Side-chain preferences of a minibinder against a bacterial DUF924 protein

The target is a bacterial DUF924 domain-containing protein, with the sequence: MNNKSITPDDILEYWFSEKSKQYWFASTLEIDNEIREKYEDIWDRAASGELNDWQDSAEGSLALIIIFDQFPLNMFRGYAKAFKTESMGIEVALNAINNGFDEELSNEVEQLFLFMPLMHSENLDHQNLQVYLFEKYNFNLDFSVHHRNIVKKFGRFPHRNEILGRMSTMEELDYLLSDGSFRG

The starting design is a 72-residue minibinder: LTEEERQRLKREAREGVKELEKAQKAKAKELKAQGKTLPEITQARRGMRNELWEKFLALGLTPEELAFILWH

The site includes the target's W24–A26 loop with nearby K21 and Q22, a hydrophobic surface around V109, L112 and F143, the R77–Y79 loop, and the C-terminal stretch from L176 to G184. The binder meets it with three helices and a short tail. All complexes here are modelled, and all binding outcomes are predicted from them rather than measured. Each design mutates the working design, the best binder so far, and is compared with it.

The first design carries L70F, at a helix 3 leucine with no steady target contact. Its engagement with the target likely fades. No reliable pose emerges, and the contacts do not explain the loss.

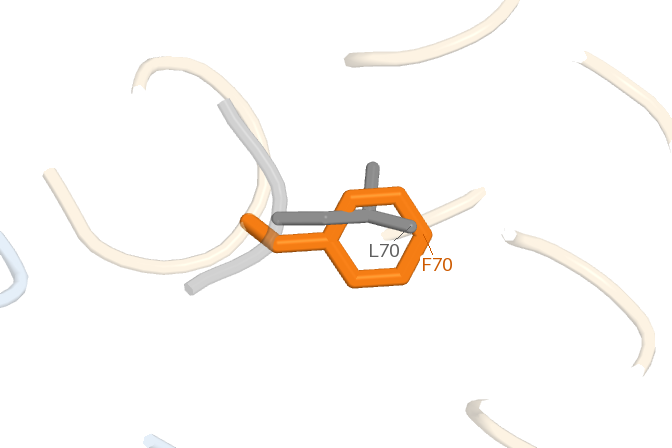
L70F on the earlier pose, with the old side chain gray and the new one orange; target residues, blue elsewhere, are too distant to draw. Here and below, any dashes link polar atoms that lie close in one sampled model; only those that persist from model to model count as bonds in the text.

W53T replaces a helix 2 tryptophan that lies against target F25 and A26 and hydrogen-bonds to the Q22 backbone. The predicted outcome is a loss of binding, with no dependable pose. Threonine is probably too short to supply either the packing or the bond.

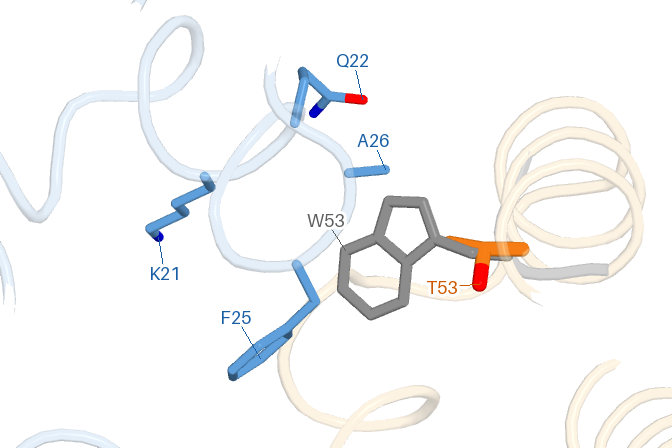
W53T on the earlier pose, beside target Q22, F25 and A26.

K32E+E64W changes a helix 1 lysine touching target L177 and a helix 3 glutamate that forms a salt bridge with target K21. The computed effect is unfavorable, and the binder's placement becomes uncertain. Losing the bridge may contribute, but neither mutation is isolated.

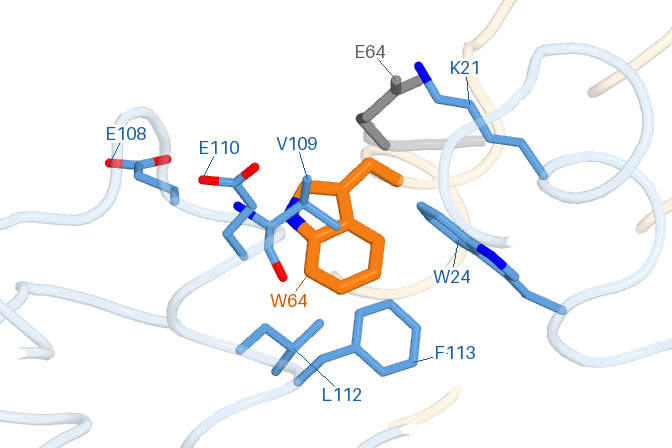
E64W on the earlier pose, near target K21, W24 and V109.

In helix 2, R45M+L57A replaces an arginine bonded to the backbone of target L176 and a leucine that grazes target Q22. Engagement likely weakens, and no clear pose results. Methionine cannot donate that hydrogen bond, although shortening the leucine could also matter.

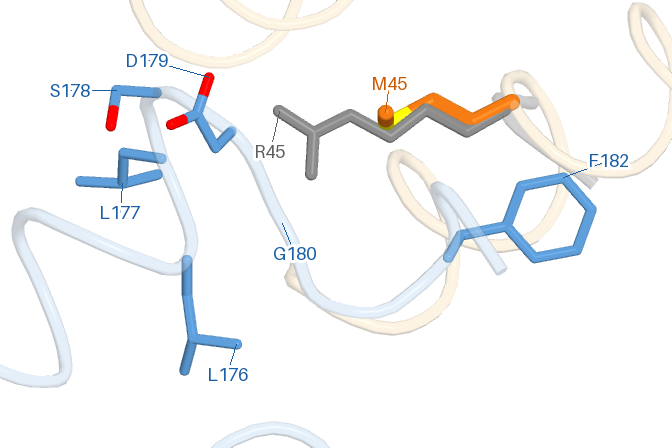
R45M on the earlier pose, beside target L176–G180 and F182.

E21P+R49K alters a helix 1 glutamate that brushes target D179 and a helix 2 arginine that contacts target F25 and F182, bonding to the F25 backbone. The predicted outcome is no real change in binding, so the working design stays. Binder K49 preserves the bond, P21 meets target F182, and the pose shifts. New bonds from binder K25 to the target backbone may offset the one lost by binder R45.

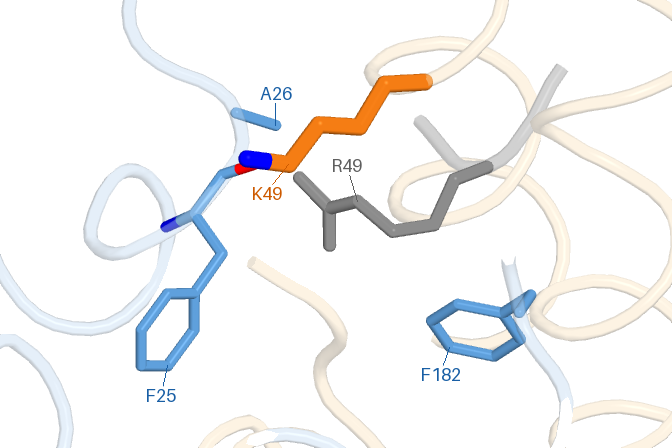
R49K with target F25, A26 and F182.

N50Y+E64Y puts tyrosines in place of a helix 2 asparagine resting on target A26 and the glutamate paired with target K21. The expected effect on binding is unfavorable, with no trustworthy pose. An aromatic ring again replaces the bridging charge, though added bulk at binder position 50 is another possible cause.

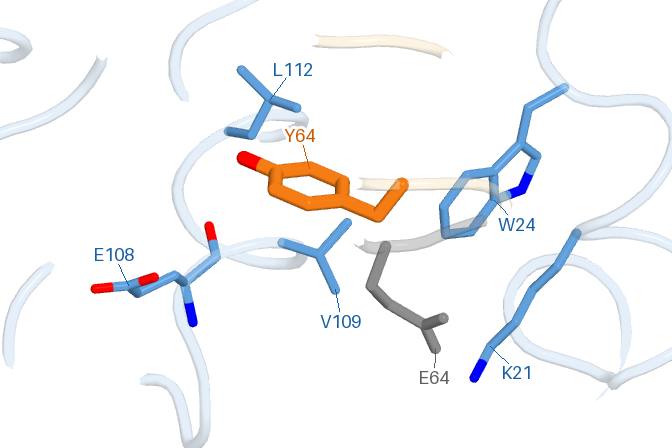
E64Y on the earlier pose, near target K21, W24 and V109.

R45F+R49V removes the two arginines that bond to the target backbone at L176 and F25. Engagement likely remains steady, and the pair is not kept. Binder F45 lies against target F182, which V49 only skims. Aromatic packing may compensate, and neither hydrogen bond appears indispensable.

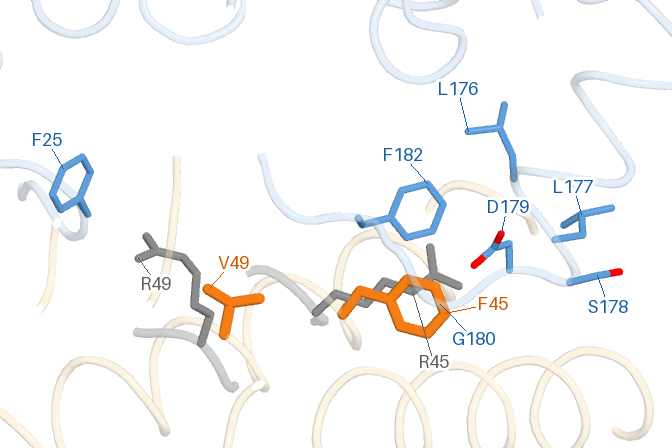
R45F+R49V with target F25, L176 and F182.

R45K exchanges the arginine bonded to target L176 for a shorter cation. The predicted outcome is a gain in binding, and this becomes the working design. The lysine bonds to the backbone of target D179, while binder E21 reaches target G180 and binder H72 reaches target F25. The altered attachment may seat the binder better.

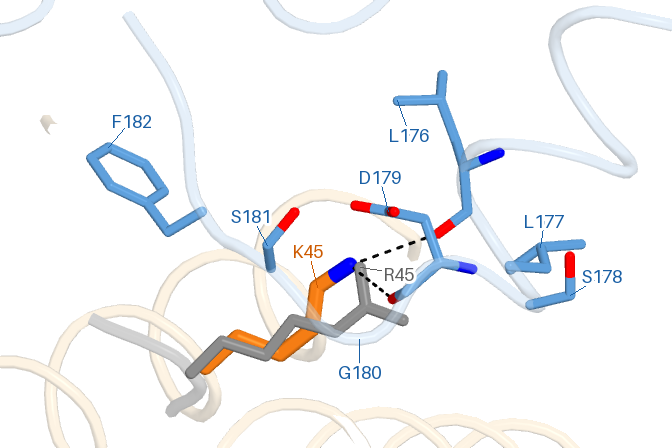
R45K beside target L176–F182.

P39Q+H72R changes a helix 2 proline against target E162 and the terminal histidine, which touches target F25 and M116 and shares a backbone hydrogen bond with G184. The computed effect is unfavorable. Glutamine scarcely reaches E162, and arginine keeps only the F25 contact, so poorer packing at either position could be responsible.

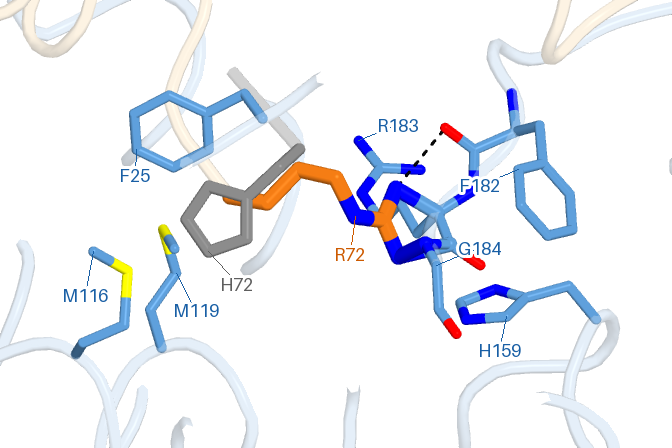
H72R with target F25, M116 and G184.

W71D replaces the tail tryptophan that rests on target F143 and H147. Engagement likely fades, and the binder cannot be placed reliably. A carboxylate is probably costly to strip of water beside this largely nonpolar surface.

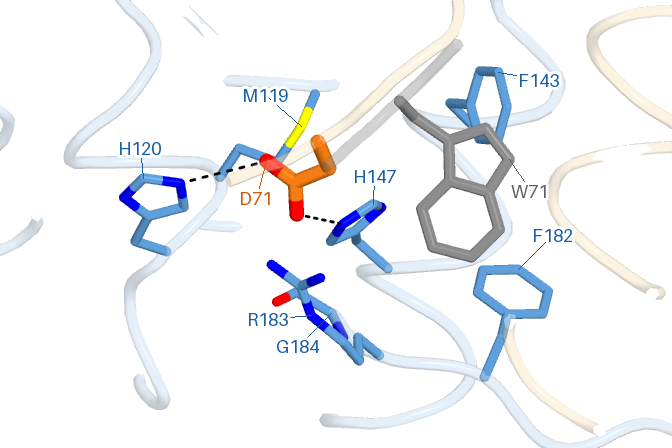
W71D with target H120, F143 and H147.

R46F+L70F changes a helix 2 arginine, touching target F182 and close to the positive target R77, along with the leucine that lacks a steady partner. The predicted outcome is a gain in binding, and both mutations are carried forward. Binder F46 contacts target F25, A26, S27 and R77, and binder F70 also meets F25. Because L70F alone was unfavorable earlier, relief of charge repulsion at position 46 is a plausible reason, though the phenylalanines may act together.

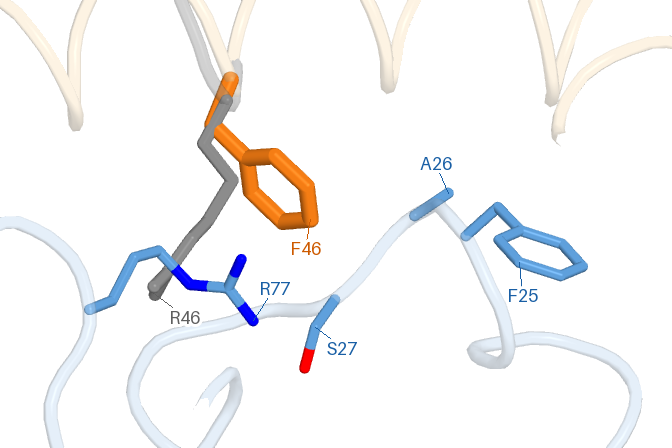
R46F with target F25, A26, S27 and R77, the old binder laid onto the new pose.

W71A trims the tail tryptophan, which now lies among target F25, L112, M116, M119 and H120. The computed effect is favorable, and the mutation joins the working design. Alanine retains the F25 and L112 contacts, and the backbone of binder H72 gains a hydrogen bond to target H120. Unlike aspartate, a small nonpolar residue may let the tail settle without burying a charge.

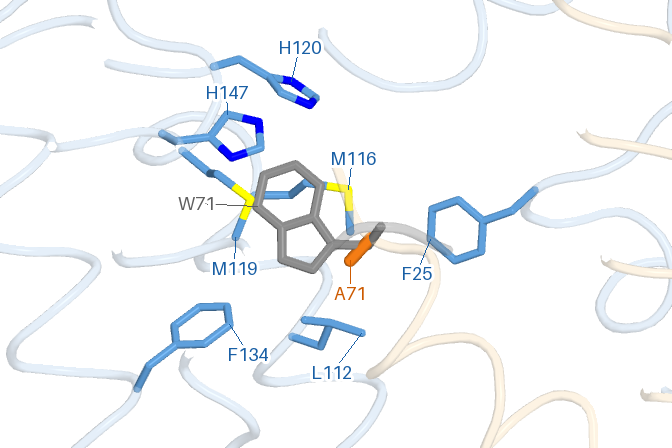
W71A with target F25, L112, M116 and H120.

A67M lengthens a helix 3 alanine that sits against target W24 and F25. Engagement likely falls sharply. Methionine additionally reaches target L112, F113 and M116, but the binder's tail loses its L112 contact and its bond to H120. The larger side chain probably displaces its neighbors from a close fit.

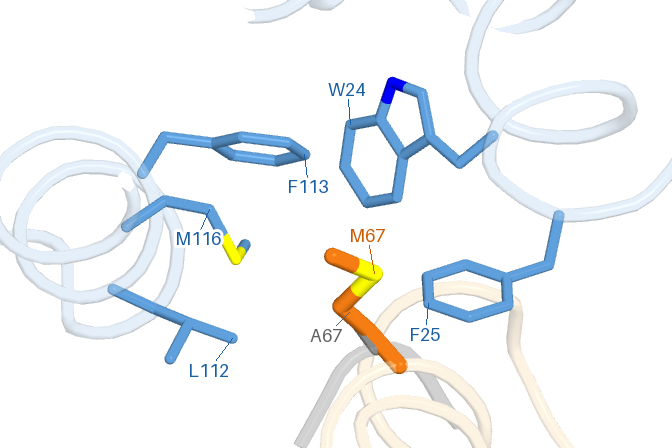
A67M with target W24, F25, L112, F113 and M116.

K32N+P39N replaces a lysine now in a salt bridge with target E162 and a proline now against target Y79. The predicted outcome is a loss of binding. Binder N32 has no lasting partner, and N39 only brushes target R77–Y79. Either the missing charge pair or the looser packing could account for this.

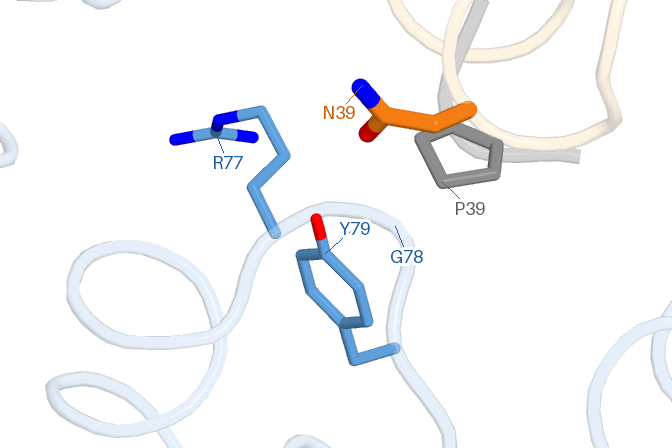
P39N with target R77, G78 and Y79.

A67S+F68Y adds hydroxyls to two helix 3 residues, the alanine on target W24 and F25 and the phenylalanine among target E108, V109, L112 and F139. The expected effect is strongly unfavorable, with no credible pose. Polar groups probably suit this hydrophobic surface poorly, although their separate costs are unknown.

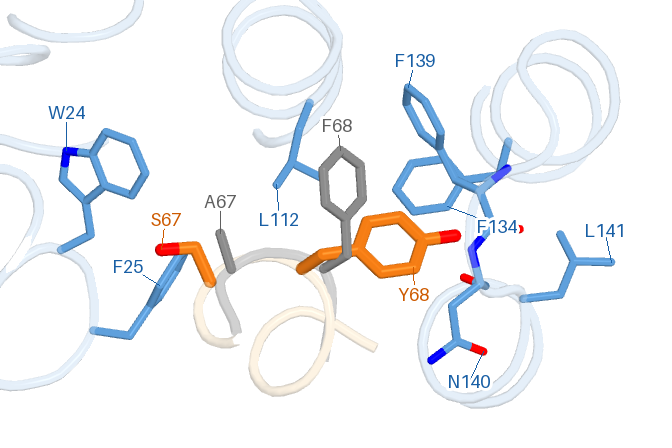
A67S+F68Y on the earlier pose, near target W24, F25, L112 and F139.

R14Q+I69F changes a helix 1 arginine that grazes target N140 and D142 and a helix 3 isoleucine that grazes target N140 and F143. Engagement likely declines. Glutamine bonds to D142 and phenylalanine rests on F143, but binder F68 and A71 lose target V109 and L112, respectively. Peripheral gains seem to come at the expense of central packing.

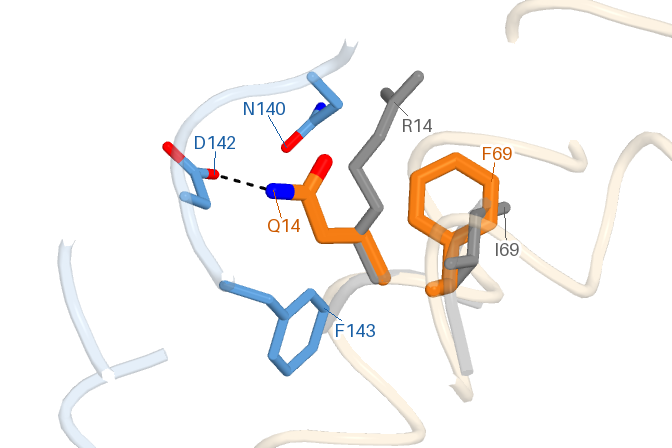
R14Q+I69F with target N140, D142 and F143.

K45E+F46A changes a lysine that by now has no steady contact and a phenylalanine lying on target A26, S27 and R77. The predicted outcome is a large gain in binding, and the pair enters the working design. Binder E45 forms a salt bridge with target R183, A46 still touches target R77, and binder K25 engages target S181 and R183. A better hold on the target's C-terminal stretch may explain the gain, but neither mutation can be credited alone.

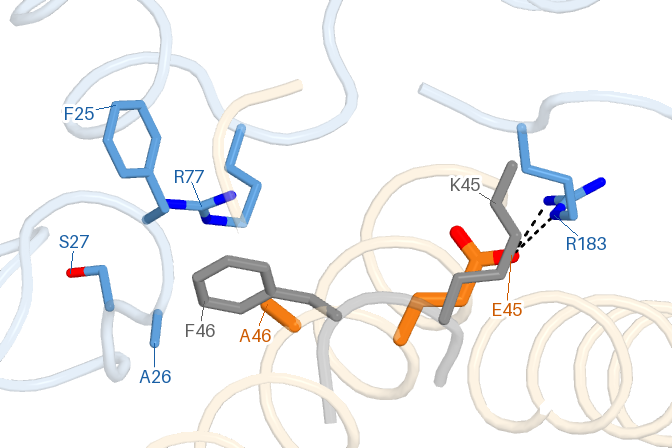
K45E+F46A with target A26, S27, R77 and R183.

P63N replaces a helix 3 proline set against target K21 and W24. The computed effect is unfavorable. Asparagine touches K21 and Q22 but leaves W24, and binder F68 loses target V109. Despite new contacts along helix 2, the rigid proline probably positions helix 3 better.

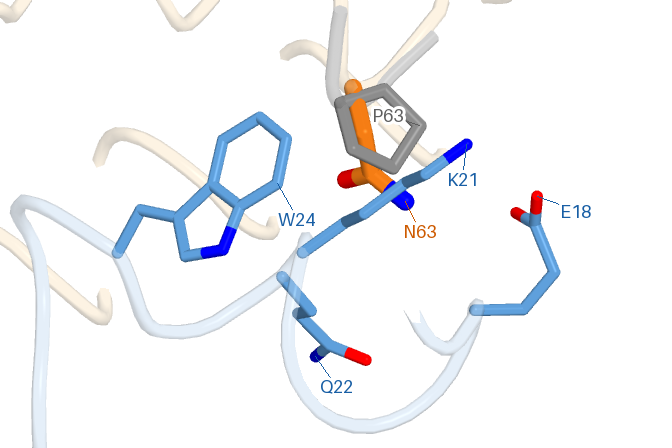
P63N with target K21, Q22 and W24.

The best design overall is R45E+R46A+L70F+W71A relative to the start, with a confidently modelled interface and far better predicted binding: LTEEERQRLKREAREGVKELEKAQKAKAKELKAQGKTLPEITQAEAGMRNELWEKFLALGLTPEELAFIFAH

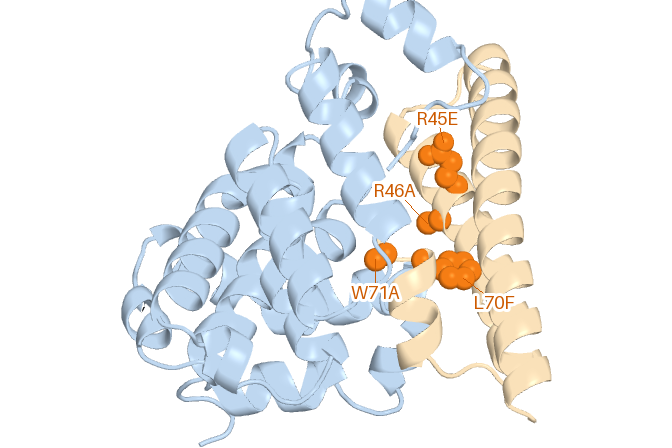
The final complex, with the target pale blue, the binder pale orange and side chains that differ from the start as orange spheres.

The predictions favor a binder that fits closely around target W24, F25 and the adjoining hydrophobic surface. On the binder, this means tryptophan at 53 for packing and a backbone bond, proline at 63, alanine at 67 and 71, and probably phenylalanine at 68. Histidine at 72 ties the tail to target H120 and G184. Binder F70 is retained without evidence of a benefit of its own, and position 49 tolerates lysine or valine in the pairs tried.

Around this core, the predictions favor complementary charges: binder K32 with target E162, binder E45 with target R183, and binder E64 with target K21. An uncharged residue at 46 and proline at 39 suit the target's R77–Y79 loop. These preferences rest on paired mutations and are therefore less certain. The changes to avoid are bulk at 67, a small residue at 53, negative charge at 71, hydroxyls at 67 and 68 together, and added peripheral contacts that loosen the packing on target V109 and L112.